An exposed tryptophan is the most distinctive feature of this site: a broad, flat, greasy ring on the surface of a helix, with a leucine close by and basic side chains a little further off. The target is the HigA family addiction module antidote protein from Spirochaetales, and the binder is a nanobody. None of what follows has been tested at the bench; the structures and the outcomes alike are computed predictions.

Target sequence: MDKDTYRIDLGTFGDYIKEDWMEPLGLSAYRLAKDIGISSAALGKILAGKNRMSNDVCWRLARYFGTSPNFFLTVQADYELRNSMDLFLKETEDLPVYNWGG
Starting binder sequence: QVQLQESGGGLVQAGSSLRLACAATGSSDSMNLMGWYRQAPGKQRGMVAIIITSGTTNYADSVKGRFTISRDNAKNTVYLQMNSLKPEDTATYYCHAKRFPSSDDDGPPIDYWGQGTQVTVSS

The two are predicted to dock like this:
Amino acid sequence: MDKDTYRIDLGTFGDYIKEDWMEPLGLSAYRLAKDIGISSAALGKILAGKNRMSNDVCWRLARYFGTSPNFFLTVQADYELRNSMDLFLKETEDLPVYNWGG
Amino acid sequence: QVQLQESGGGLVQAGSSLRLACAATGSSDSMNLMGWYRQAPGKQRGMVAIIITSGTTNYADSVKGRFTISRDNAKNTVYLQMNSLKPEDTATYYCHAKRFPSSDDDGPPIDYWGQGTQVTVSS
């Protein structure tokens, strides 16, 4: 696979929350923080990409939006992995690949 | 007054497909989030799939790869394509819609529920 095809600018997990959830739903950061019961400062750091979302905040978002309980953590992990793609590809290009049957 | 009307349920054999539809009527506003929940006898109602106006979706693990949710925003209608049905999918399927507050003056999110449609999958 061409390494350059993985260099799509995905933004951060905070950008995902703003763009895919808050904007389409008309939710401000102030209102979201209030409704899920966390401080505006705590939510703001998550949205700015400065802090990881905790398990506690994940449960609060999932209940508020009606998603599966682990949904937002799985998305956060995906962003973290994809944003480290160049390093992982370089550091693992020579690793052996296990052959499970074939 | 918002009303949700489900259709498309029925009795089918395992491995078959069904398509559920749910239309939201009685409001000029689009529902921000729509989805499907299901409840089997003796169990709690559980999320099956949700979709928001932007097209973002989430699925229960038990239905990923088999069920597809879609929506027609102009008609305020949500669809659930259910493929490769199993007896474990037998349940009453409820349409759900949710309106989120758009300003600090709005009240809490408002949930709307349909009356449910039965899906029965025989072995």

Residues are numbered sequentially along each chain as shown. The tryptophan is the target's W21, and its leucine neighbor is L25. In the starting model, the binder's CDR2 covers this patch with I52 and T56, while I50 and N58 reach the target's T67, S68 and F71. From CDR3, F100 sits among the target's L25, L27, Y64 and F65, and the residues after it run past the target's R31. Each variant below changes the best design so far, and an edit is kept only if the variant is predicted to bind better.

The binder's S103, in CDR3, only grazes the target's R31. What happens to affinity for the target when S103E is introduced into the binder?

Prediction: Affinity is expected to rise, so S103E is carried forward. E103 makes light contact with the target's S28 and R31. Elsewhere, the binder's L33 now meets L25 and the backbone of D105 hydrogen-bonds to R31, while K98 loses a hydrogen bond to the backbone of Y64. A likely reason is that glutamate brings a negative charge close to the positive R31.

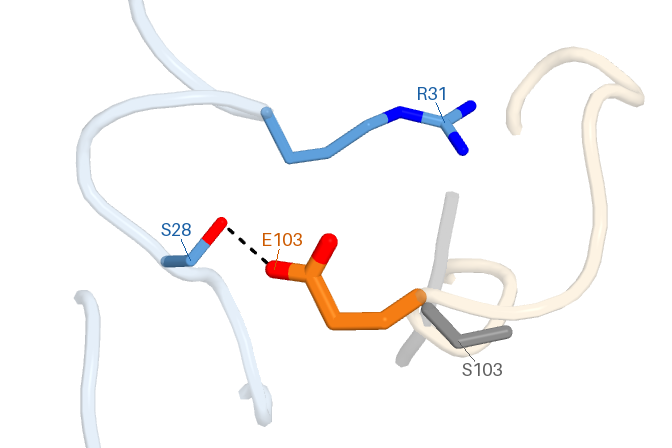
S103E in close-up, with the old side chain in gray, the new one in orange and the target's S28 and R31 in blue. Here and below, any dashes link polar atoms that lie close in one sampled model; the text counts only contacts that most of the models share.

The binder's Y59, late in CDR2, lightly touches the target's S68. Is Y59T likely to make the binder stickier toward the target?

Prediction: No, stickiness is likely unchanged, and Y59 stays. T59 has no lasting contact with the target. Since a large aromatic ring can be swapped for a small polar side chain at no predicted cost, this position probably lies at the edge of the interface.

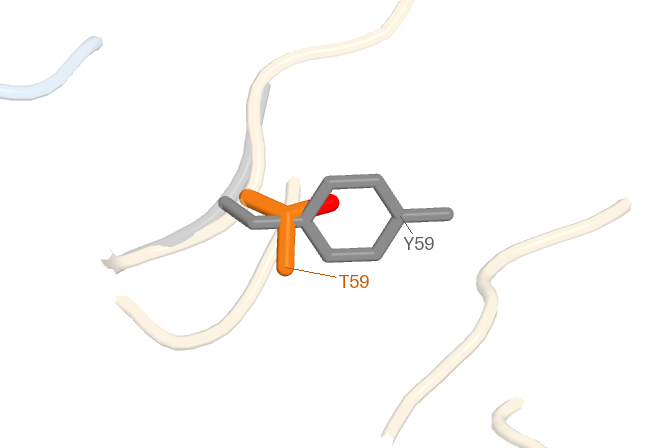
Y59T in close-up, with no target residue near enough to be drawn.

E103 of the best design so far lies lightly against the target's S28 and R31. Glutamine is almost the same size but carries no charge. Rank E103Q against the best design so far: which binds the target more strongly?

Prediction: The reference is expected to bind more strongly, so E103 stays. Q103 keeps no steady contact with the target. The binder's K98 regains its hydrogen bond to the backbone of Y64, but that does not rescue the variant. With size nearly constant, the missing negative charge near R31 is the likeliest reason.

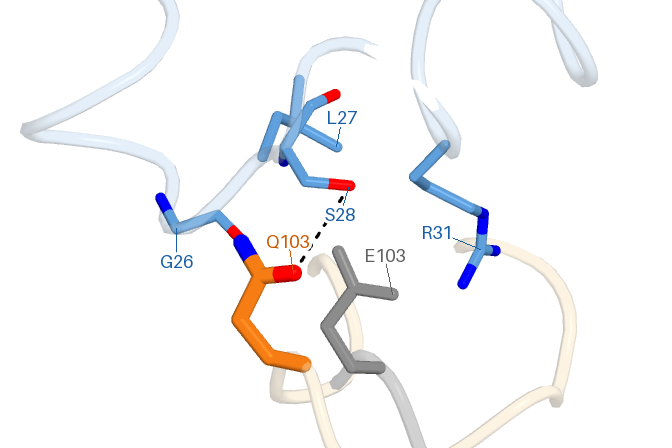
E103Q in close-up, with the target's G26, L27, S28 and R31.

The binder's T57, in CDR2, just brushes the target's F71. Say whether T57P hurts or helps the binder's binding to the target.

Prediction: It hurts, and by a large margin, so T57 stays. The model finds no trustworthy placement for the variant on the target. So slight a contact can hardly account for so large a loss. Proline is rigid and has no backbone N-H, so it may disturb the shape of CDR2 itself.

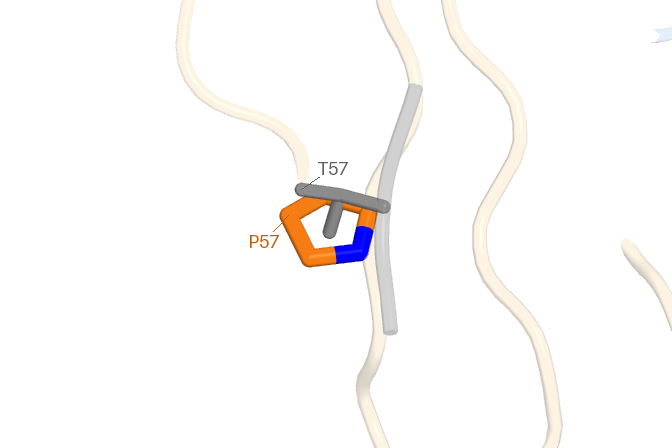
T57P in close-up, with the variant laid onto the earlier design's pose and no target residue near enough to be drawn.

The binder's P101, in CDR3, rests against the target's R31. Is it true, as my colleague thinks, that the P101D variant binds the target more poorly than the best design so far? I would value your opinion.

Prediction: Yes, your colleague is probably right, and the modelled loss is large. P101 stays. The variant's position on the target can no longer be predicted with confidence. Charge alone does not explain this, since an aspartate beside an arginine might be expected to help. The loss of proline's rigidity in the loop is a possible cause.

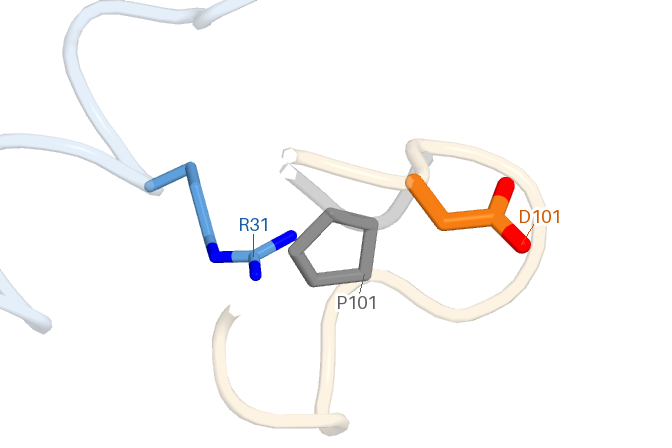
P101D in close-up, with the target's R31.

The binder's I50, in CDR2, lies against the target's W21 and T67. Assume I50T were introduced. Is binding to the target predicted to drop?

Prediction: Yes, it is predicted to drop sharply, and I50 stays. No dependable pose emerges for the variant. Threonine is smaller than isoleucine and puts a polar hydroxyl where there was only hydrocarbon, which probably suits the face of W21 less well.

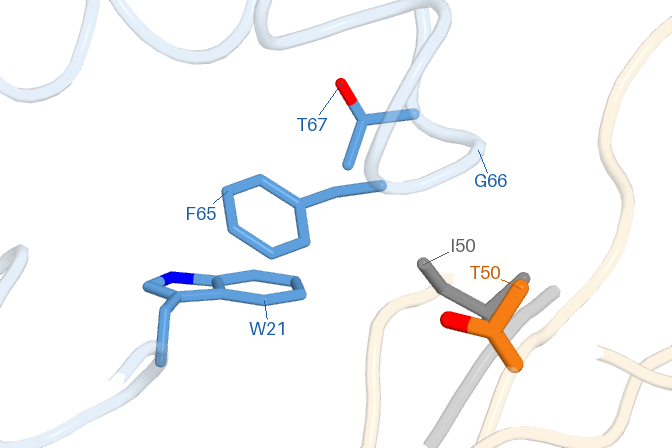
I50T in close-up, with the target's W21, F65, G66 and T67.

Back at position 103, E103 still has its light contact with the target's S28 and R31. What happens to affinity for the target when E103K is introduced, reversing the charge?

Prediction: Affinity is expected to fall, and E103 stays. K103 has no steady contact with the target. Two hydrogen bonds appear elsewhere, from the binder's Y37 to the backbone of G66 and from K98 to the backbone of Y64, yet the variant still ranks lower. Placing a positive charge near the positive R31 is a plausible reason.

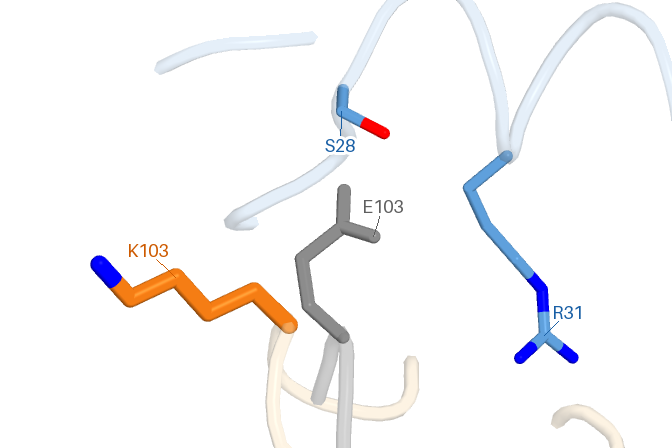
E103K in close-up, with the target's S28 and R31.

The binder's N32, in CDR1, uses its side chain to hydrogen-bond to the backbone of the target's P24. Is N32V likely to make the binder stickier toward the target?

Prediction: No, it is likely to be much less sticky, and N32 stays. The variant has no reliable predicted pose. Valine's side chain cannot form a hydrogen bond, so the link to P24 has no replacement, and that is the probable cause.

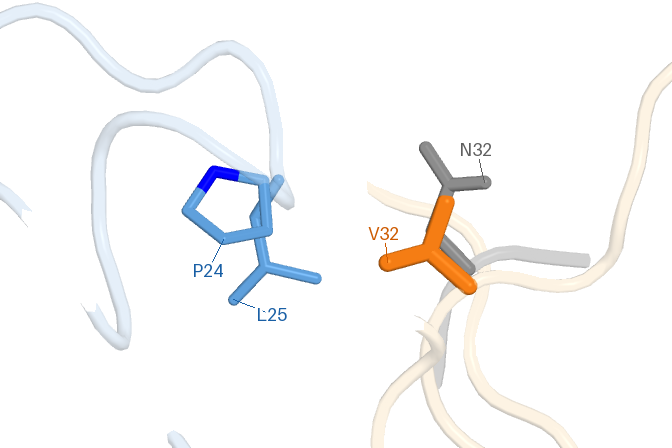
N32V in close-up, with the target's P24 and L25.

The binder's F100, in CDR3, fills a greasy pocket lined by the target's L25, L27, Y64 and F65. Rank F100A against the best design so far: which binds the target more strongly?

Prediction: The reference is expected to bind far more strongly, so F100 stays. With alanine here, the model cannot settle on how the two proteins fit together. Alanine is too small to replace the phenyl ring, so most of this nonpolar contact is presumably lost.

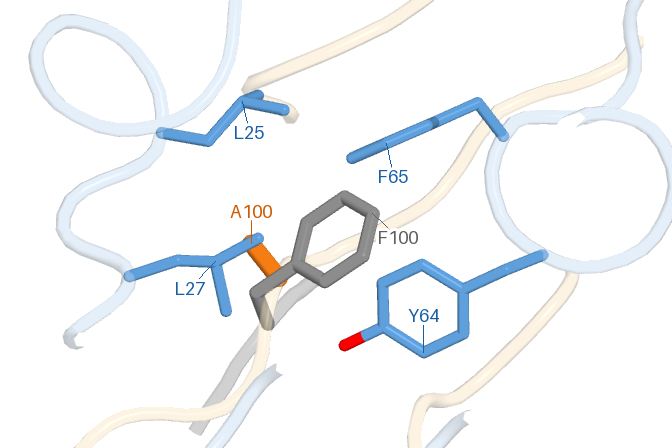
F100A in close-up, with the target's L25, L27, Y64 and F65.

The binder's D106, in CDR3, sits at the fringe of two basic target residues, R31 and K34. Say whether D106G hurts or helps the binder's binding to the target.

Prediction: It hurts, with a large predicted loss, and D106 stays. The variant's pose is too uncertain to read contacts from. Glycine has no side chain and so no negative charge to offer R31 and K34, which may be the reason.

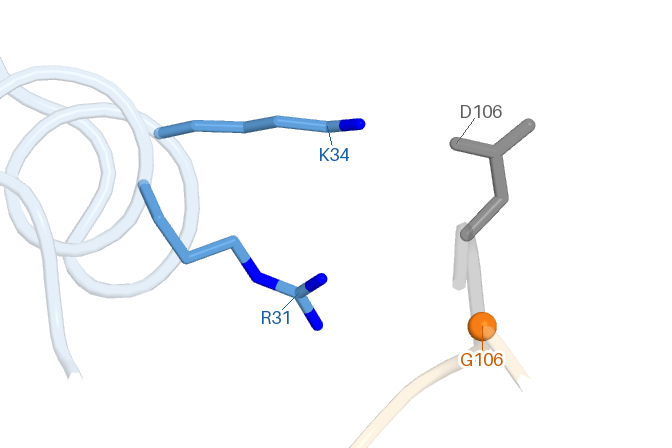
D106G in close-up, with the variant laid onto the earlier design's pose beside the target's R31 and K34.

The binder's N58, in CDR2, lies against the target's T67 and F71 and hydrogen-bonds to both the side chain and the backbone of S68. Is it true, as my colleague thinks, that the N58D variant binds the target more poorly than the best design so far? I would value your opinion.

Prediction: No, it is expected to bind more strongly, and N58D is carried forward. D58 keeps every one of those contacts. The edit swaps a neutral amide for a negatively charged group of similar size, but the contacts do not show why that should help.

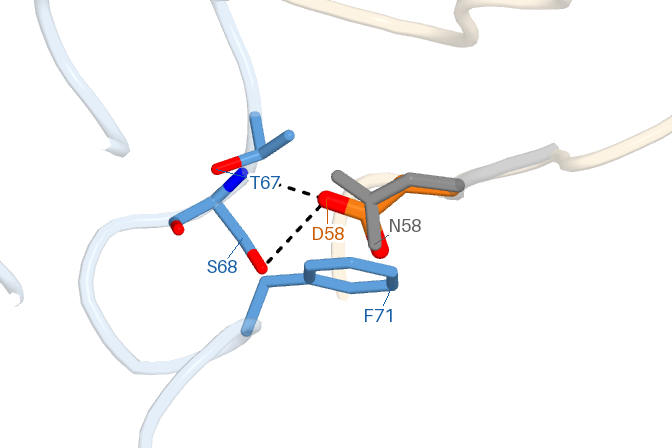
N58D in close-up, with the target's T67, S68 and F71.

The binder's I52, in CDR2, lies against the target's W21. Assume I52Y were introduced, putting an aromatic ring beside the tryptophan. Is binding to the target predicted to drop?

Prediction: Yes, it is predicted to drop a long way, and I52 stays. The variant yields no convincing pose. Tyrosine is bulkier than isoleucine and carries a hydroxyl, so it may simply not fit the space beside W21.

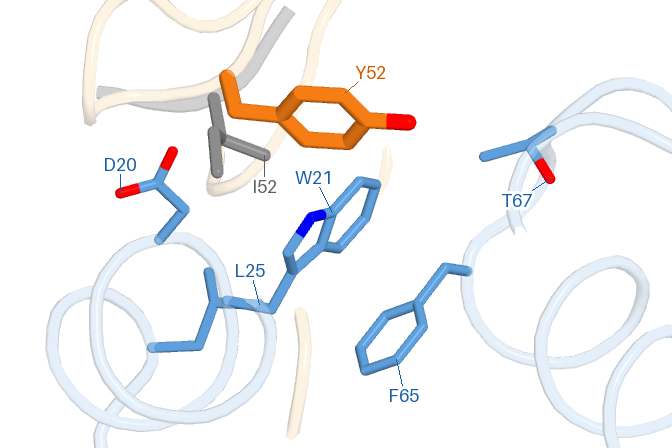
I52Y in close-up, with the target's D20, W21, L25, F65 and T67.

In the best design so far, which now includes D58, E103 has a firmer hold: it hydrogen-bonds to the target's S28 and lies against it. What happens to affinity for the target when E103T is introduced?

Prediction: Affinity is expected to hold steady, and E103 stays. T103 makes no steady contact with the target, so the loss of the S28 contacts carries no visible penalty. This is a puzzle, because threonine lacks a charge just as glutamine does, and the contacts do not resolve it.

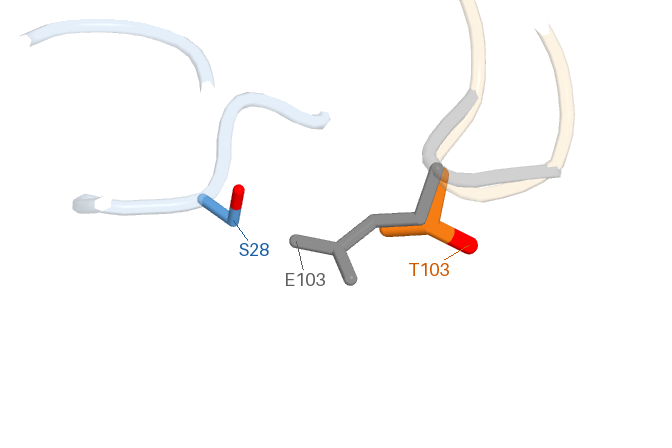
E103T in close-up, with the target's S28.

The binder's K98, at the start of CDR3, just reaches the target's Y64. Is K98R likely to make the binder stickier toward the target?

Prediction: No, it is likely unchanged, and K98 stays. R98 hydrogen-bonds to the backbone of Y64, while the binder's L33 loses its contact with L25. The gain and the loss may roughly cancel, and the positive charge is the same in both.

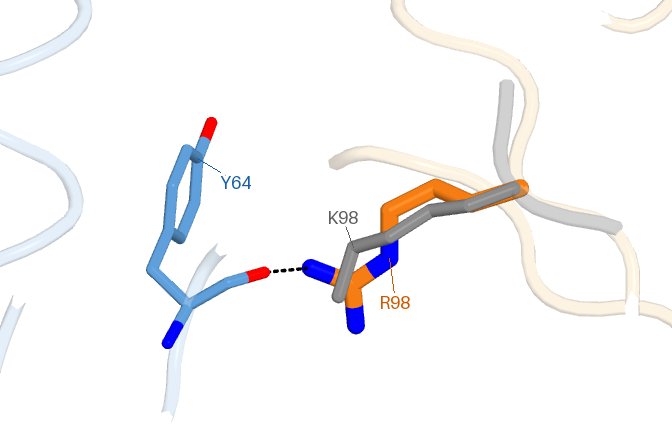
K98R in close-up, with the target's Y64.

The binder's S102, in CDR3, skims the target's R31. Rank S102H against the best design so far: which binds the target more strongly?

Prediction: Neither; the two are expected to be equivalent, and S102 stays. H102 skims R31 just as the serine did. The larger ring seems to find nothing new to hold, which suggests a position at the margin.

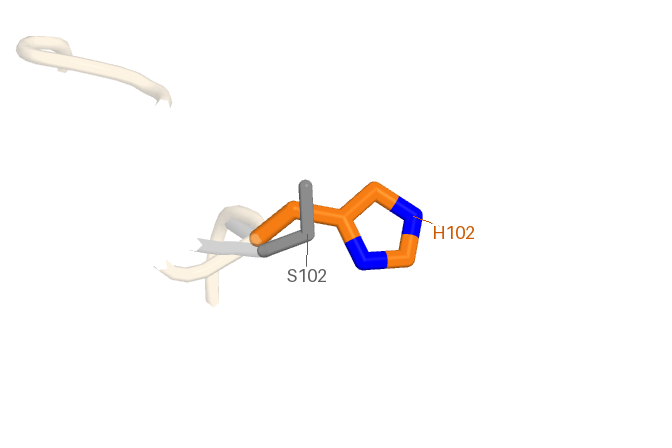
S102H in close-up, with no target residue near enough to be drawn.

The binder's T56, in CDR2, lies against the target's W21. Say whether T56V hurts or helps the binder's binding to the target.

Prediction: It helps, and T56V is carried forward. V56 keeps the contact with W21, although the binder's D58 no longer lies against T67. Valine is close to threonine in size but replaces a hydroxyl with a methyl group, which probably suits the greasy ring better.

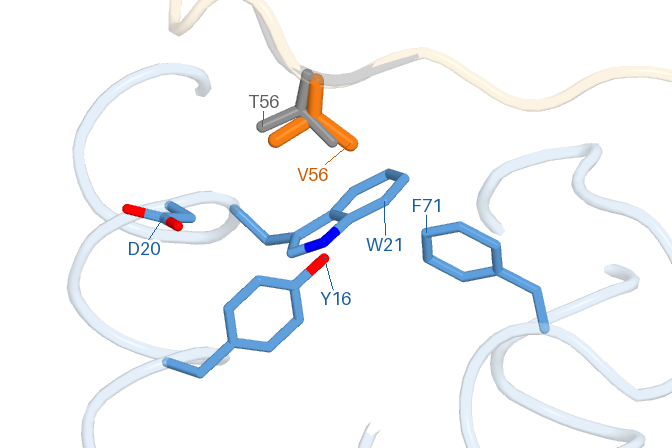
T56V in close-up, with the target's Y16, D20, W21 and F71.

The best design overall therefore carries S103E/N58D/T56V. It is predicted to bind far better than the starting binder, though its modelled interface is only moderately certain.

Final binder sequence: QVQLQESGGGLVQAGSSLRLACAATGSSDSMNLMGWYRQAPGKQRGMVAIIITSGVTDYADSVKGRFTISRDNAKNTVYLQMNSLKPEDTATYYCHAKRFPSEDDDGPPIDYWGQGTQVTVSS

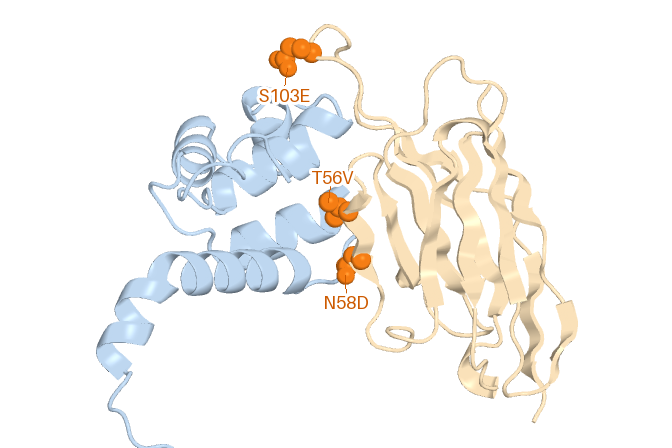
The whole final complex, with the target in pale blue, the binder in pale orange and the side chains that differ from the start as orange spheres.

What does this target want from a binder? Around W21, the predictions favor compact nonpolar side chains from CDR2: isoleucine at 50 and 52, and valine at 56. Threonine at 50 and tyrosine at 52 are best avoided. At 58, aspartate is favored over asparagine, with hydrogen bonds to S68 in either case. At 32, asparagine's hydrogen bond to the backbone of P24 appears important, and valine cannot supply it. The pocket formed by L25, L27, Y64 and F65 calls for a large aromatic side chain, here F100.

Near R31 and K34, negative charge is generally favored. D106 looks important, and in the final model it forms a salt bridge with K34. Glutamate at 103 is preferred to serine, glutamine or lysine, but threonine's equal showing leaves the role of charge there unsettled. Charge is not welcome everywhere, since P101 does not tolerate aspartate. Proline at 57 is also to be avoided. Positions 59, 98 and 102 accepted the single changes tried there without predicted gain or loss, so they seem to offer freedom rather than grip.